# Tuning a nanobody against peptidase inhibitor I78

The target is peptidase inhibitor I78 from Erythrobacteraceae, possibly a single domain of the full protein. Its binding site spans helices, strands and loops, with acidic, basic and hydrophobic patches close together.

Target sequence: MRIPILTSLALPLAACAGNAEPAETPADRMRQLTGGMCDADAVQNYLGRQANDEIGEEIVEKSGATILRWGPPYSNWTMDYRSNRVNVRYDAAMTITEITCG

Starting nanobody sequence: QVQLVESGGGLVQAGGSLRLSCAASGRTDDINAMGWFRQAPGKEREFVAAIGWFGGSTYYADSVKGRFTISRDNAKNTVYLQMNSLKPEDTAVYYCAASQAVASIRSPDTVDYWGQGTQVTVSS

A model of the two together, with the target as the first chain:
């Protein structure tokens, strides 16, 4: 009895559009599907951490946002709303005090 | 929305120094990373240096490490590039770049805003 699996290896390209790069994480896939919609609930564990650029990169990645806006002490932001933006406030001791989307 | 204006370019002899500045104006509260790219005639625009919001995260192209220093002043919305030990191969138009994303602006496709460019010419 022959194995009918002759040329069966040809269809890993059944991925809809992305032959060039593999979709790696569920978070990457969600960003592609949602256009980078921010989920602040996913990053509330960063409250109380020291603010720095590396923590900012983690917050963007885990929130699904595509934009990060830092809020220095006593500063004000523009009154616009962007669903793909994560806002991260910190105090004078460099402690993260608030994380929101918008 | 955001305008980036470079200054400090010019003609300098090899081994000399220049300091570039880039001031951001307009709606700057979404600006996160800032940096510099350069483009020599007939070449692709290439990454030079980048700096994150807090200034502790700096990145350099291998060709400029140890010679160029990036810094920023958030109170002035300004990024600087100190260029020392200049070589003729540093001759290019230098473009200021800014991103709304975090510190990683090492390719042109991650840049949200570009400056107009300033010419740097290093003579032999």
């Amino acid at each position: 009895m022959r194995i009918p699996i002759l040329t069966s290896l040809a269809l890993p390209l059944a991925a809809c559009a992305g032959n060039a790069e593999p979709a790696e994480t569920p978070a990457d896939r969600m960003r592609q599907l949602t256009g980078g919609m921010c989920d602040a609930d996913a990053v509330q564990n960063y409250l109380g951490r020291q603010a720095n650029d590396e923590i900012g990169e983690e917050i963007v990645e885990k929130s699904g946002a595509t934009i990060l806006r830092w809020g220095p002490p006593y500063s004000n932001w523009t009154m616009d709303y962007r669903s793909n933006r994560v806002n991260v406030r910190y105090d004078a001791a460099m402690t993260i005090t608030e994380i929101t989307c918008g | 929305q955001v305008q980036l204006v470079e200054s400090g370019g010019g003609l300098v002899q090899a081994g000399g120094s220049l300091r570039l500045s880039c001031a951001a104006s307009g709606r700057t509260d979404d600006i996160n990373a800032m940096g510099w790219f350069r483009q020599a005639p007939g070449k692709e625009r290439e990454f030079v240096a980048a700096i994150g919001w807090f200034g502790g995260s700096t990145y350099y192209a291998d060709s400029v490490k140890g010679r160029f220093t990036i810094s920023r002043d958030n109170a002035k919305n300004t990024v600087y590039l100190q260029m020392n030990s200049l070589k003729p191969e540093d001759t290019a138009v230098y473009y200021c770049a800014a991103s709304q994303a975090v510190a990683s602006i090492r390719s042109p496709d991650t840049v949200d805003y570009w400056g107009q460019g300033t010419q740097v010419t290093v003579s032999s």

Every structure and binding outcome here is computed, not measured. Numbering runs sequentially along each chain, without an antibody numbering scheme.

The nanobody starts with all three binding loops engaged. CDR1 faces the target's Arg69, Asp80, Arg82 and Arg85, CDR2 lies against its Asp53, Trp70 and Tyr90, and CDR3 meets its Ile67 and Leu68. Each variant mutates the current lead, initially the starting nanobody, and is compared with it.

## 1. Will glycine 56 to serine, with serine 104 to threonine, give stronger predicted engagement?

Yes, the model favors this variant, and it becomes the current lead. In CDR2, Gly56 only grazes the target's Asp53, whereas Ser56 hydrogen-bonds to it through both backbone and side chain. A small hydroxyl group suits a carboxylate partner. Position 104 in CDR3 just brushes the target's Glu57 either way, and the binder's Val102 loses its packing. Ser56 is the likelier contributor, but this variant cannot separate the mutations.

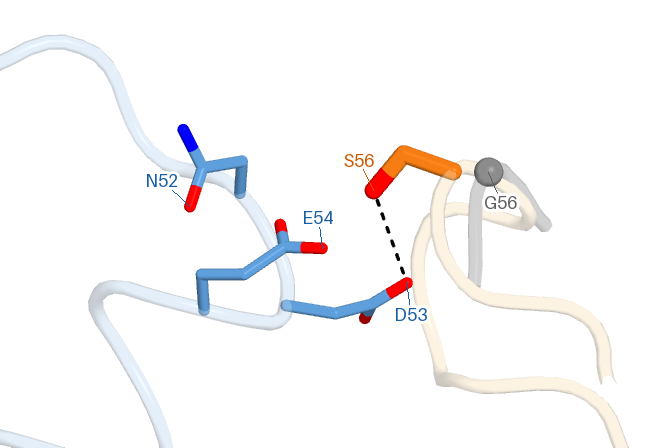
Glycine 56 to serine near the target's Asn52, Asp53 and Glu54, with the old side chain gray, the new one orange and target residues blue. These views use one predicted model apiece and draw its polar contacts as dashes; the text goes by what most predictions agree on, which may be fewer bonds.

## 2. How would phenylalanine 54 to leucine change predicted engagement?

It weakens engagement in the model. Phe54 in CDR2 nestles among the target's Ala51, Asn52, Asp53, Trp70, Tyr90 and Met94. Leucine keeps most of these neighbors but stops packing against Asp53. A broad aromatic ring probably fills this pocket better.

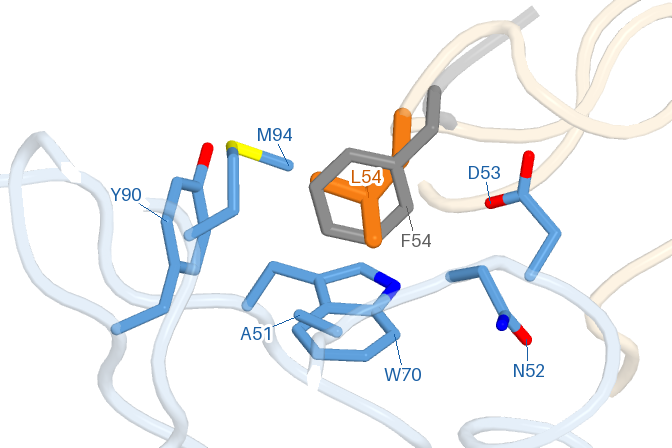
Phenylalanine 54 to leucine among the target's Asp53, Trp70, Tyr90 and Met94.

## 3. With phenylalanine 54 to histidine and glycine 55 to tyrosine, would the modelled grip loosen?

Yes, it is predicted to loosen greatly. No reliable binding arrangement emerges, so there are no new contacts to read. Histidine is more polar than the ring it replaces, and tyrosine adds bulk where the binder's Gly55 backbone hydrogen-bonds to the target's Asp53. Either or both could be responsible.

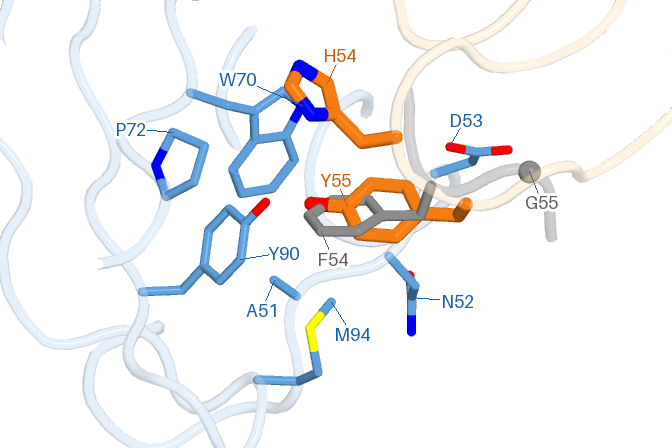
Phenylalanine 54 to histidine and glycine 55 to tyrosine, with the target's Asp53, Trp70, Pro72 and Tyr90.

## 4. Will phenylalanine 54 to isoleucine give stronger predicted engagement?

No, the prediction is weaker. Isoleucine touches the same target residues as phenylalanine and keeps the backbone hydrogen bond to Asp53, so contacts at this position do not explain the loss. Taken with leucine, it suggests that the pocket rewards ring size or shape beyond simple hydrophobicity.

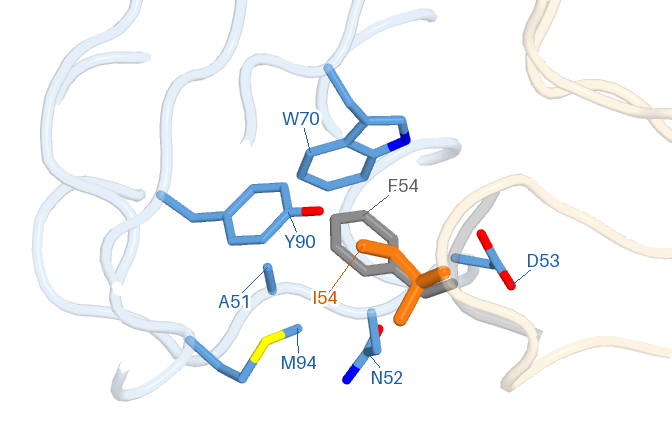
Phenylalanine 54 to isoleucine near the target's Trp70, Tyr90 and Met94, with the old binder laid onto the new pose.

## 5. How would alanine 101 to tyrosine change predicted engagement?

The computed engagement falls. Ala101 in CDR3 rests against the target's Thr66, while tyrosine lies against Ile67. The binder shifts, and its Gln100 loses a backbone-to-backbone hydrogen bond with the target's Leu68. The ring may be too large to fit without displacing the loop.

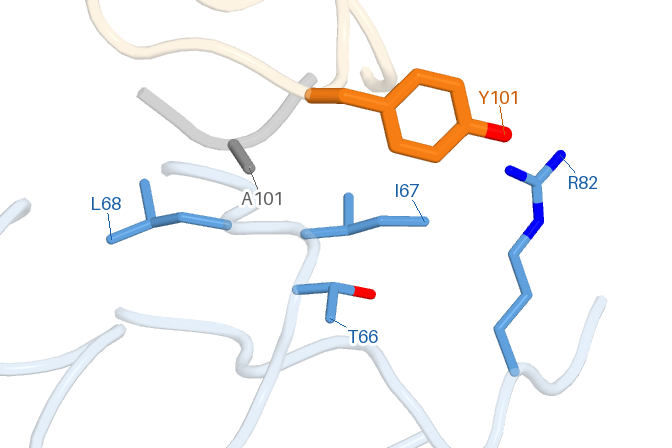
Alanine 101 to tyrosine beside the target's Thr66, Ile67 and Leu68.

## 6. With phenylalanine 54 to leucine and glutamine 100 to leucine, would the modelled grip loosen?

Yes, a large loss is predicted. Leu54 loses both packing and its backbone hydrogen bond with the target's Asp53. Leu100 preserves glutamine's contacts with the target's Ile67 and Leu68. The drop exceeds that for Leu54 alone, suggesting an added cost from Leu100 that its own contacts do not reveal.

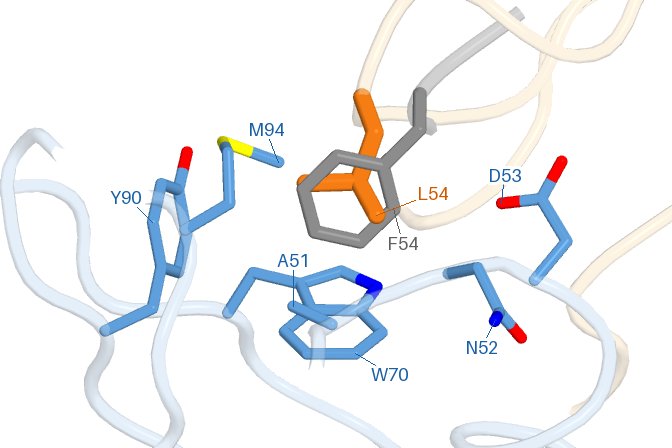
Phenylalanine 54 to leucine with the target's Ala51, Asp53, Trp70 and Tyr90.

## 7. Will aspartate 30 to valine give stronger predicted engagement?

No, the model has it engaging less strongly. Asp30 in CDR1 forms salt bridges with the target's Arg82 and Arg85 and packs against Ile67. Valine only skims Arg85. Losing the negative charge beside these arginines is the likely cause, and renewed packing by the binder's Val102 does not compensate.

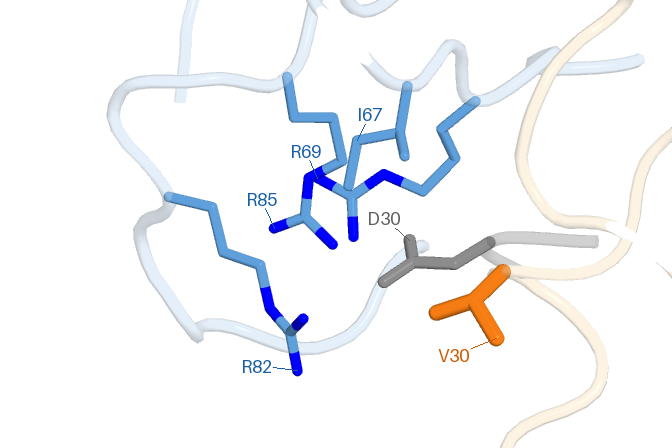
Aspartate 30 to valine near the target's Ile67, Arg82 and Arg85.

## 8. How would aspartate 30 to isoleucine change predicted engagement?

It is expected to weaken engagement. The salt bridges disappear again, isoleucine finds no lasting partner, and the binder shifts. A larger hydrophobic group does not rescue the position, supporting the inference that this basic patch prefers an acid.

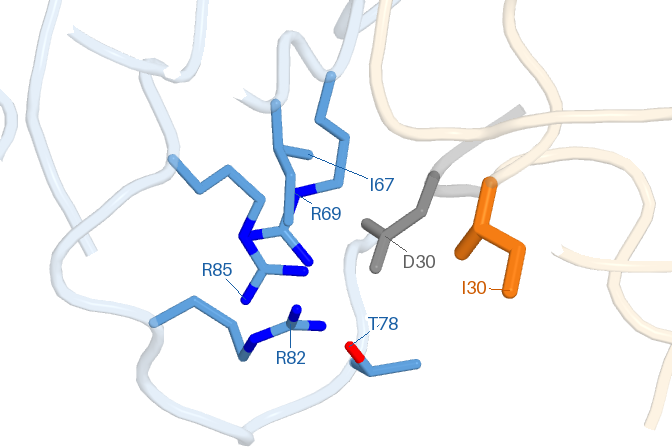
Aspartate 30 to isoleucine with the target's Ile67, Arg82 and Arg85.

## 9. With glycine 52 to aspartate, would the modelled grip loosen?

Yes, a looser grip is predicted. Gly52 in CDR2 scarcely meets the target's Asp53. Aspartate presses against it and brings negative charge close to both Asp53 and Glu57. The binder's Ser57 also loses its hold on Asp53. Repulsion, perhaps with crowding, plausibly accounts for the decline.

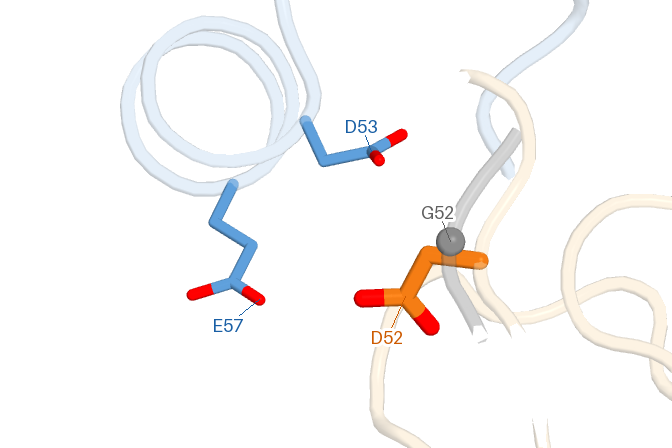
Glycine 52 to aspartate beside the target's Asp53 and Glu57.

## 10. Will arginine 27 to tyrosine give stronger predicted engagement?

No, it is modelled as about equally strong, so the current lead stays. Arg27 in CDR1 pairs with the target's Asp80 but sits near the like charges of Arg82 and Arg85. Tyrosine instead hydrogen-bonds to Thr78, Asp80 and Arg85 and packs against Thr78. The gains and losses seem to balance.

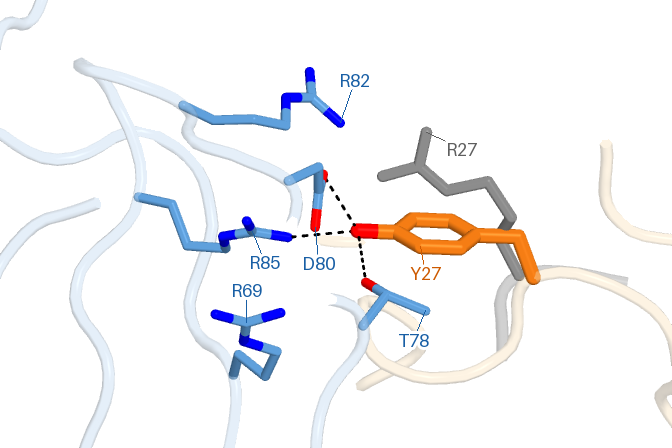
Arginine 27 to tyrosine near the target's Thr78, Asp80, Arg82 and Arg85.

## 11. How would aspartate 29 to serine change predicted engagement?

It leaves computed engagement essentially unchanged and is not kept. Asp29 in CDR1 forms a salt bridge with the target's Arg69, hydrogen-bonds to Thr78 and touches Trp77. Serine retains only packing against Arg69, while the binder's Arg27 picks up Thr78. Aspartate's polar contacts may yield little net benefit, since burying a charge means stripping away its water.

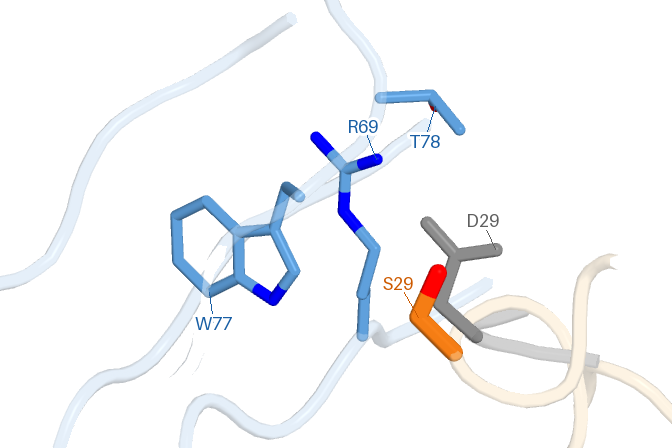
Aspartate 29 to serine beside the target's Arg69, Trp77 and Thr78.

## 12. With arginine 27 to leucine and aspartate 29 to glutamate, would the modelled grip loosen?

No, the predicted grip stays about the same, and neither mutation is kept. Leu27 gives up both attraction to the target's Asp80 and repulsion from its arginines, making only glancing contact. Glu29 preserves the bonds to the target's Arg69 and Thr78. Both positions look tolerant, though opposing effects could cancel.

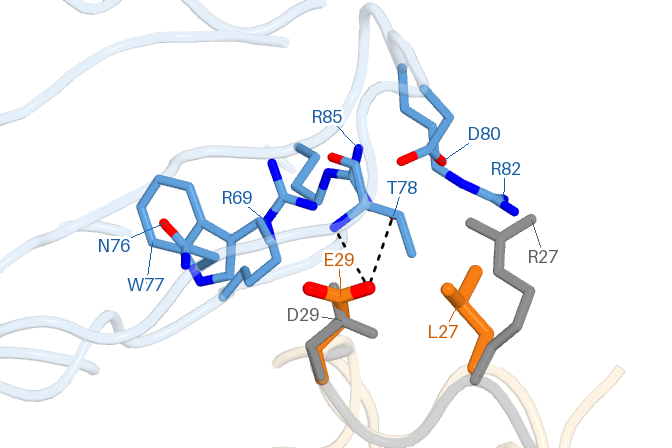
Arginine 27 to leucine and aspartate 29 to glutamate near the target's Arg69, Thr78, Asp80 and Arg82.

## 13. Will tryptophan 53 to leucine, with glutamine 100 to leucine, give stronger predicted engagement?

No, weaker engagement is predicted. Trp53 in CDR2 lies against the target's Trp70 and Pro72 and hydrogen-bonds to Tyr90. Leucine, smaller and lacking the ring nitrogen, loses Pro72 and Tyr90. Leu100 also loses its packing against the target's Ile67 and its backbone bond to Leu68, and the binder's Asp29 lets go of Arg69. The cost cannot be assigned to either mutation alone.

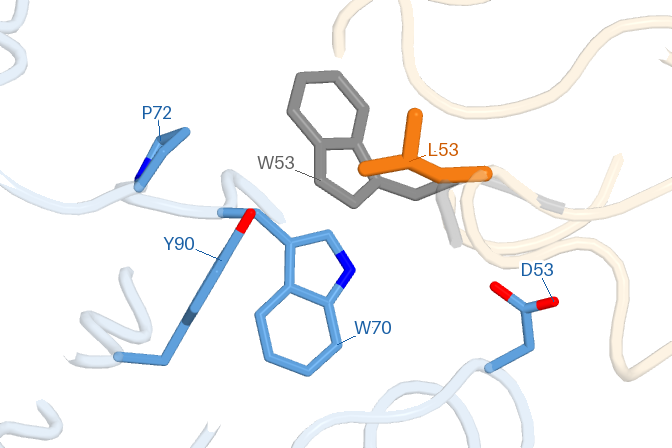
Tryptophan 53 to leucine with the target's Asp53, Trp70, Pro72 and Tyr90.

## 14. How would phenylalanine 54 to leucine, with serine 56 to glycine, change predicted engagement?

It weakens engagement sharply in the model. Leu54 again stops packing against the target's Asp53, and the binder's Gly56 loses serine's hydrogen bonds to that residue. This variant differs from the second only at position 56 and suffers a larger drop, evidence that Ser56 helps, at least alongside Leu54.

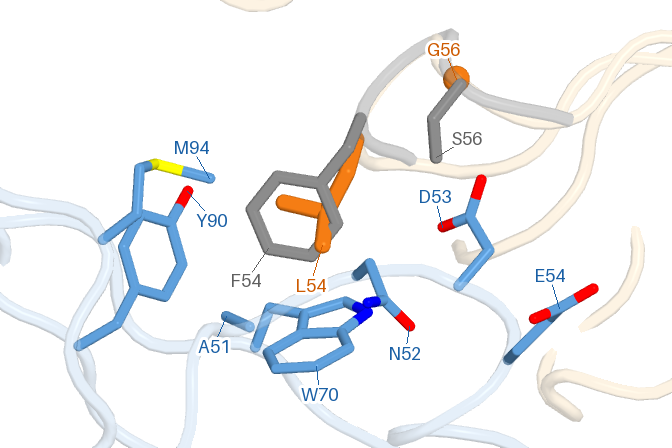
Phenylalanine 54 to leucine and serine 56 to glycine near the target's Asp53, Glu54, Trp70 and Tyr90.

## 15. With valine 102 to proline, would the modelled grip loosen?

No, it is predicted to tighten, and this variant becomes the current lead. Val102 in CDR3 has had no stable contact since the first variant. Proline settles against the target's Leu68 and the helix bearing Gly56, Glu57 and Val60. Its ring restricts the backbone and may hold the loop in a shape that fits. The binder's Asn32 also regains a hydrogen bond to the Leu68 backbone.

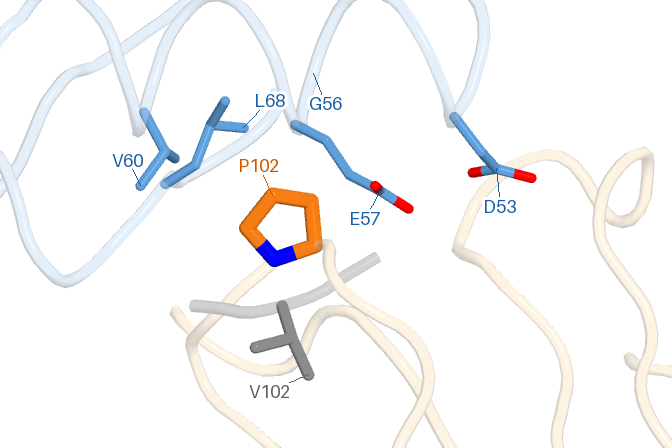
Valine 102 to proline beside the target's Gly56, Glu57, Val60 and Leu68.

## 16. Will aspartate 29 to leucine give stronger predicted engagement?

Yes, the prediction improves, making this the current lead. Leucine gives up the bonds to the target's Arg69 and Thr78 and packs against Pro72 and Trp77. Since serine and glutamate brought no gain, hydrophobic contact seems more valuable here than charge. Elsewhere, the binder's Asp30 loses the target's Arg82, while Ser99 and Gln100 gain hydrogen bonds to the target's Arg31 and Asp28, respectively, which may also help.

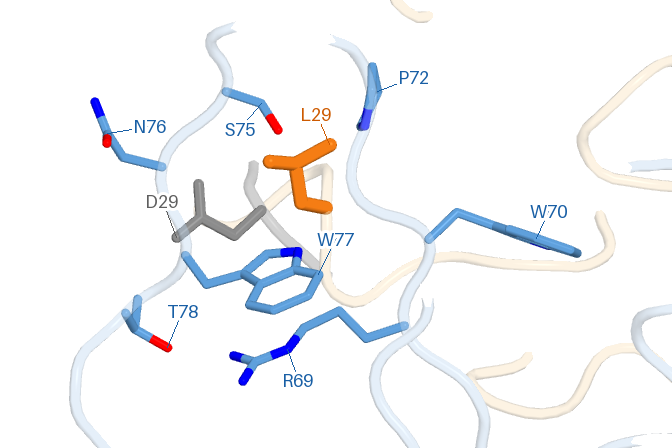
Aspartate 29 to leucine near the target's Arg69, Pro72, Trp77 and Thr78.

## 17. How would arginine 27 to lysine change predicted engagement?

Modelled engagement stays about level, and arginine remains. Lysine still packs against the target's Thr78 but loses the hydrogen bond to it and the salt bridge to Asp80. It also escapes repulsion from Arg85. Again, arginine's attractions and repulsions appear to offset each other.

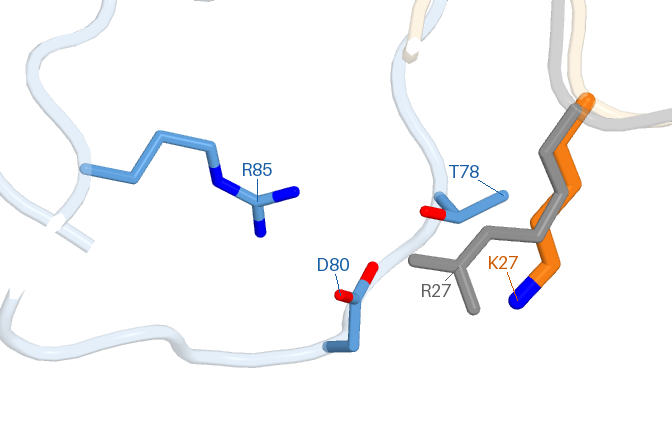
Arginine 27 to lysine with the target's Thr78, Asp80 and Arg85.

## 18. With aspartate 112 to threonine, would the modelled grip loosen?

No, the predicted grip is much the same, and aspartate stays. Asp112 in CDR3 hydrogen-bonds to the target's Thr25 and pairs with Arg31, but lies near the negative Asp28. Threonine makes no persistent contact, and the hydrogen bonds from the binder's Ser99 and Gln100 to Arg31 and Asp28 vanish too. This polar patch probably contributes little overall.

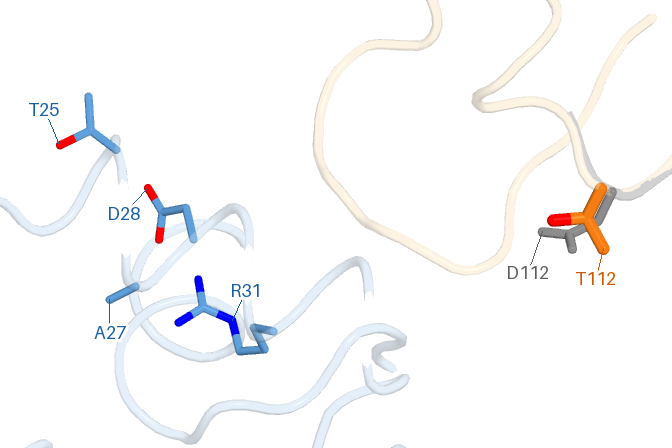
Aspartate 112 to threonine near the target's Thr25, Asp28 and Arg31.

## What this target wants from a binder

The best design is variant 16, which carries Leu29, Ser56, Pro102 and Thr104. It has a confidently modelled interface and is predicted to bind far better than the starting nanobody.

Final nanobody sequence: QVQLVESGGGLVQAGGSLRLSCAASGRTLDINAMGWFRQAPGKEREFVAAIGWFGSSTYYADSVKGRFTISRDNAKNTVYLQMNSLKPEDTAVYYCAASQAPATIRSPDTVDYWGQGTQVTVSS

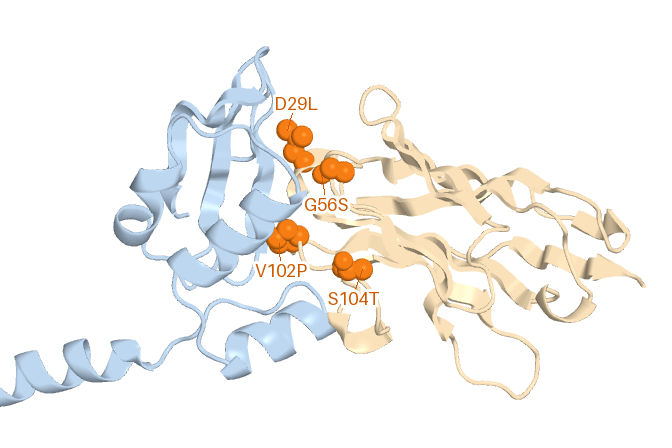
The final complex, with the target pale blue, the binder pale orange and side chains that differ from the start as orange spheres.

The predictions favor an interface anchored by CDR2. Phenylalanine at 54 suits the pocket formed by the target's Trp70, Tyr90 and Met94. Tryptophan at 53 is worth keeping, although it was never changed alone. A small hydrogen-bond donor at 56 joins the loop's backbone in holding the target's Asp53.

In CDR1, they favor leucine at 29 against the target's Pro72 and Trp77, and an acid at 30 facing Arg85. In CDR3, they favor proline at 102, a small residue at 101, and tentatively glutamine at 100, with its backbone bonded to the target's Leu68. Binder positions 27 and 112, which face mixed charges, tolerate the changes tried, and Thr104 has no demonstrated benefit of its own.

The predictions argue against leucine or isoleucine at 54, an acid at 52, hydrophobic replacements at 30 and bulk at 101. On this surface, close hydrophobic fit is a promising route to stronger predicted binding, while each salt bridge must be judged with its surroundings.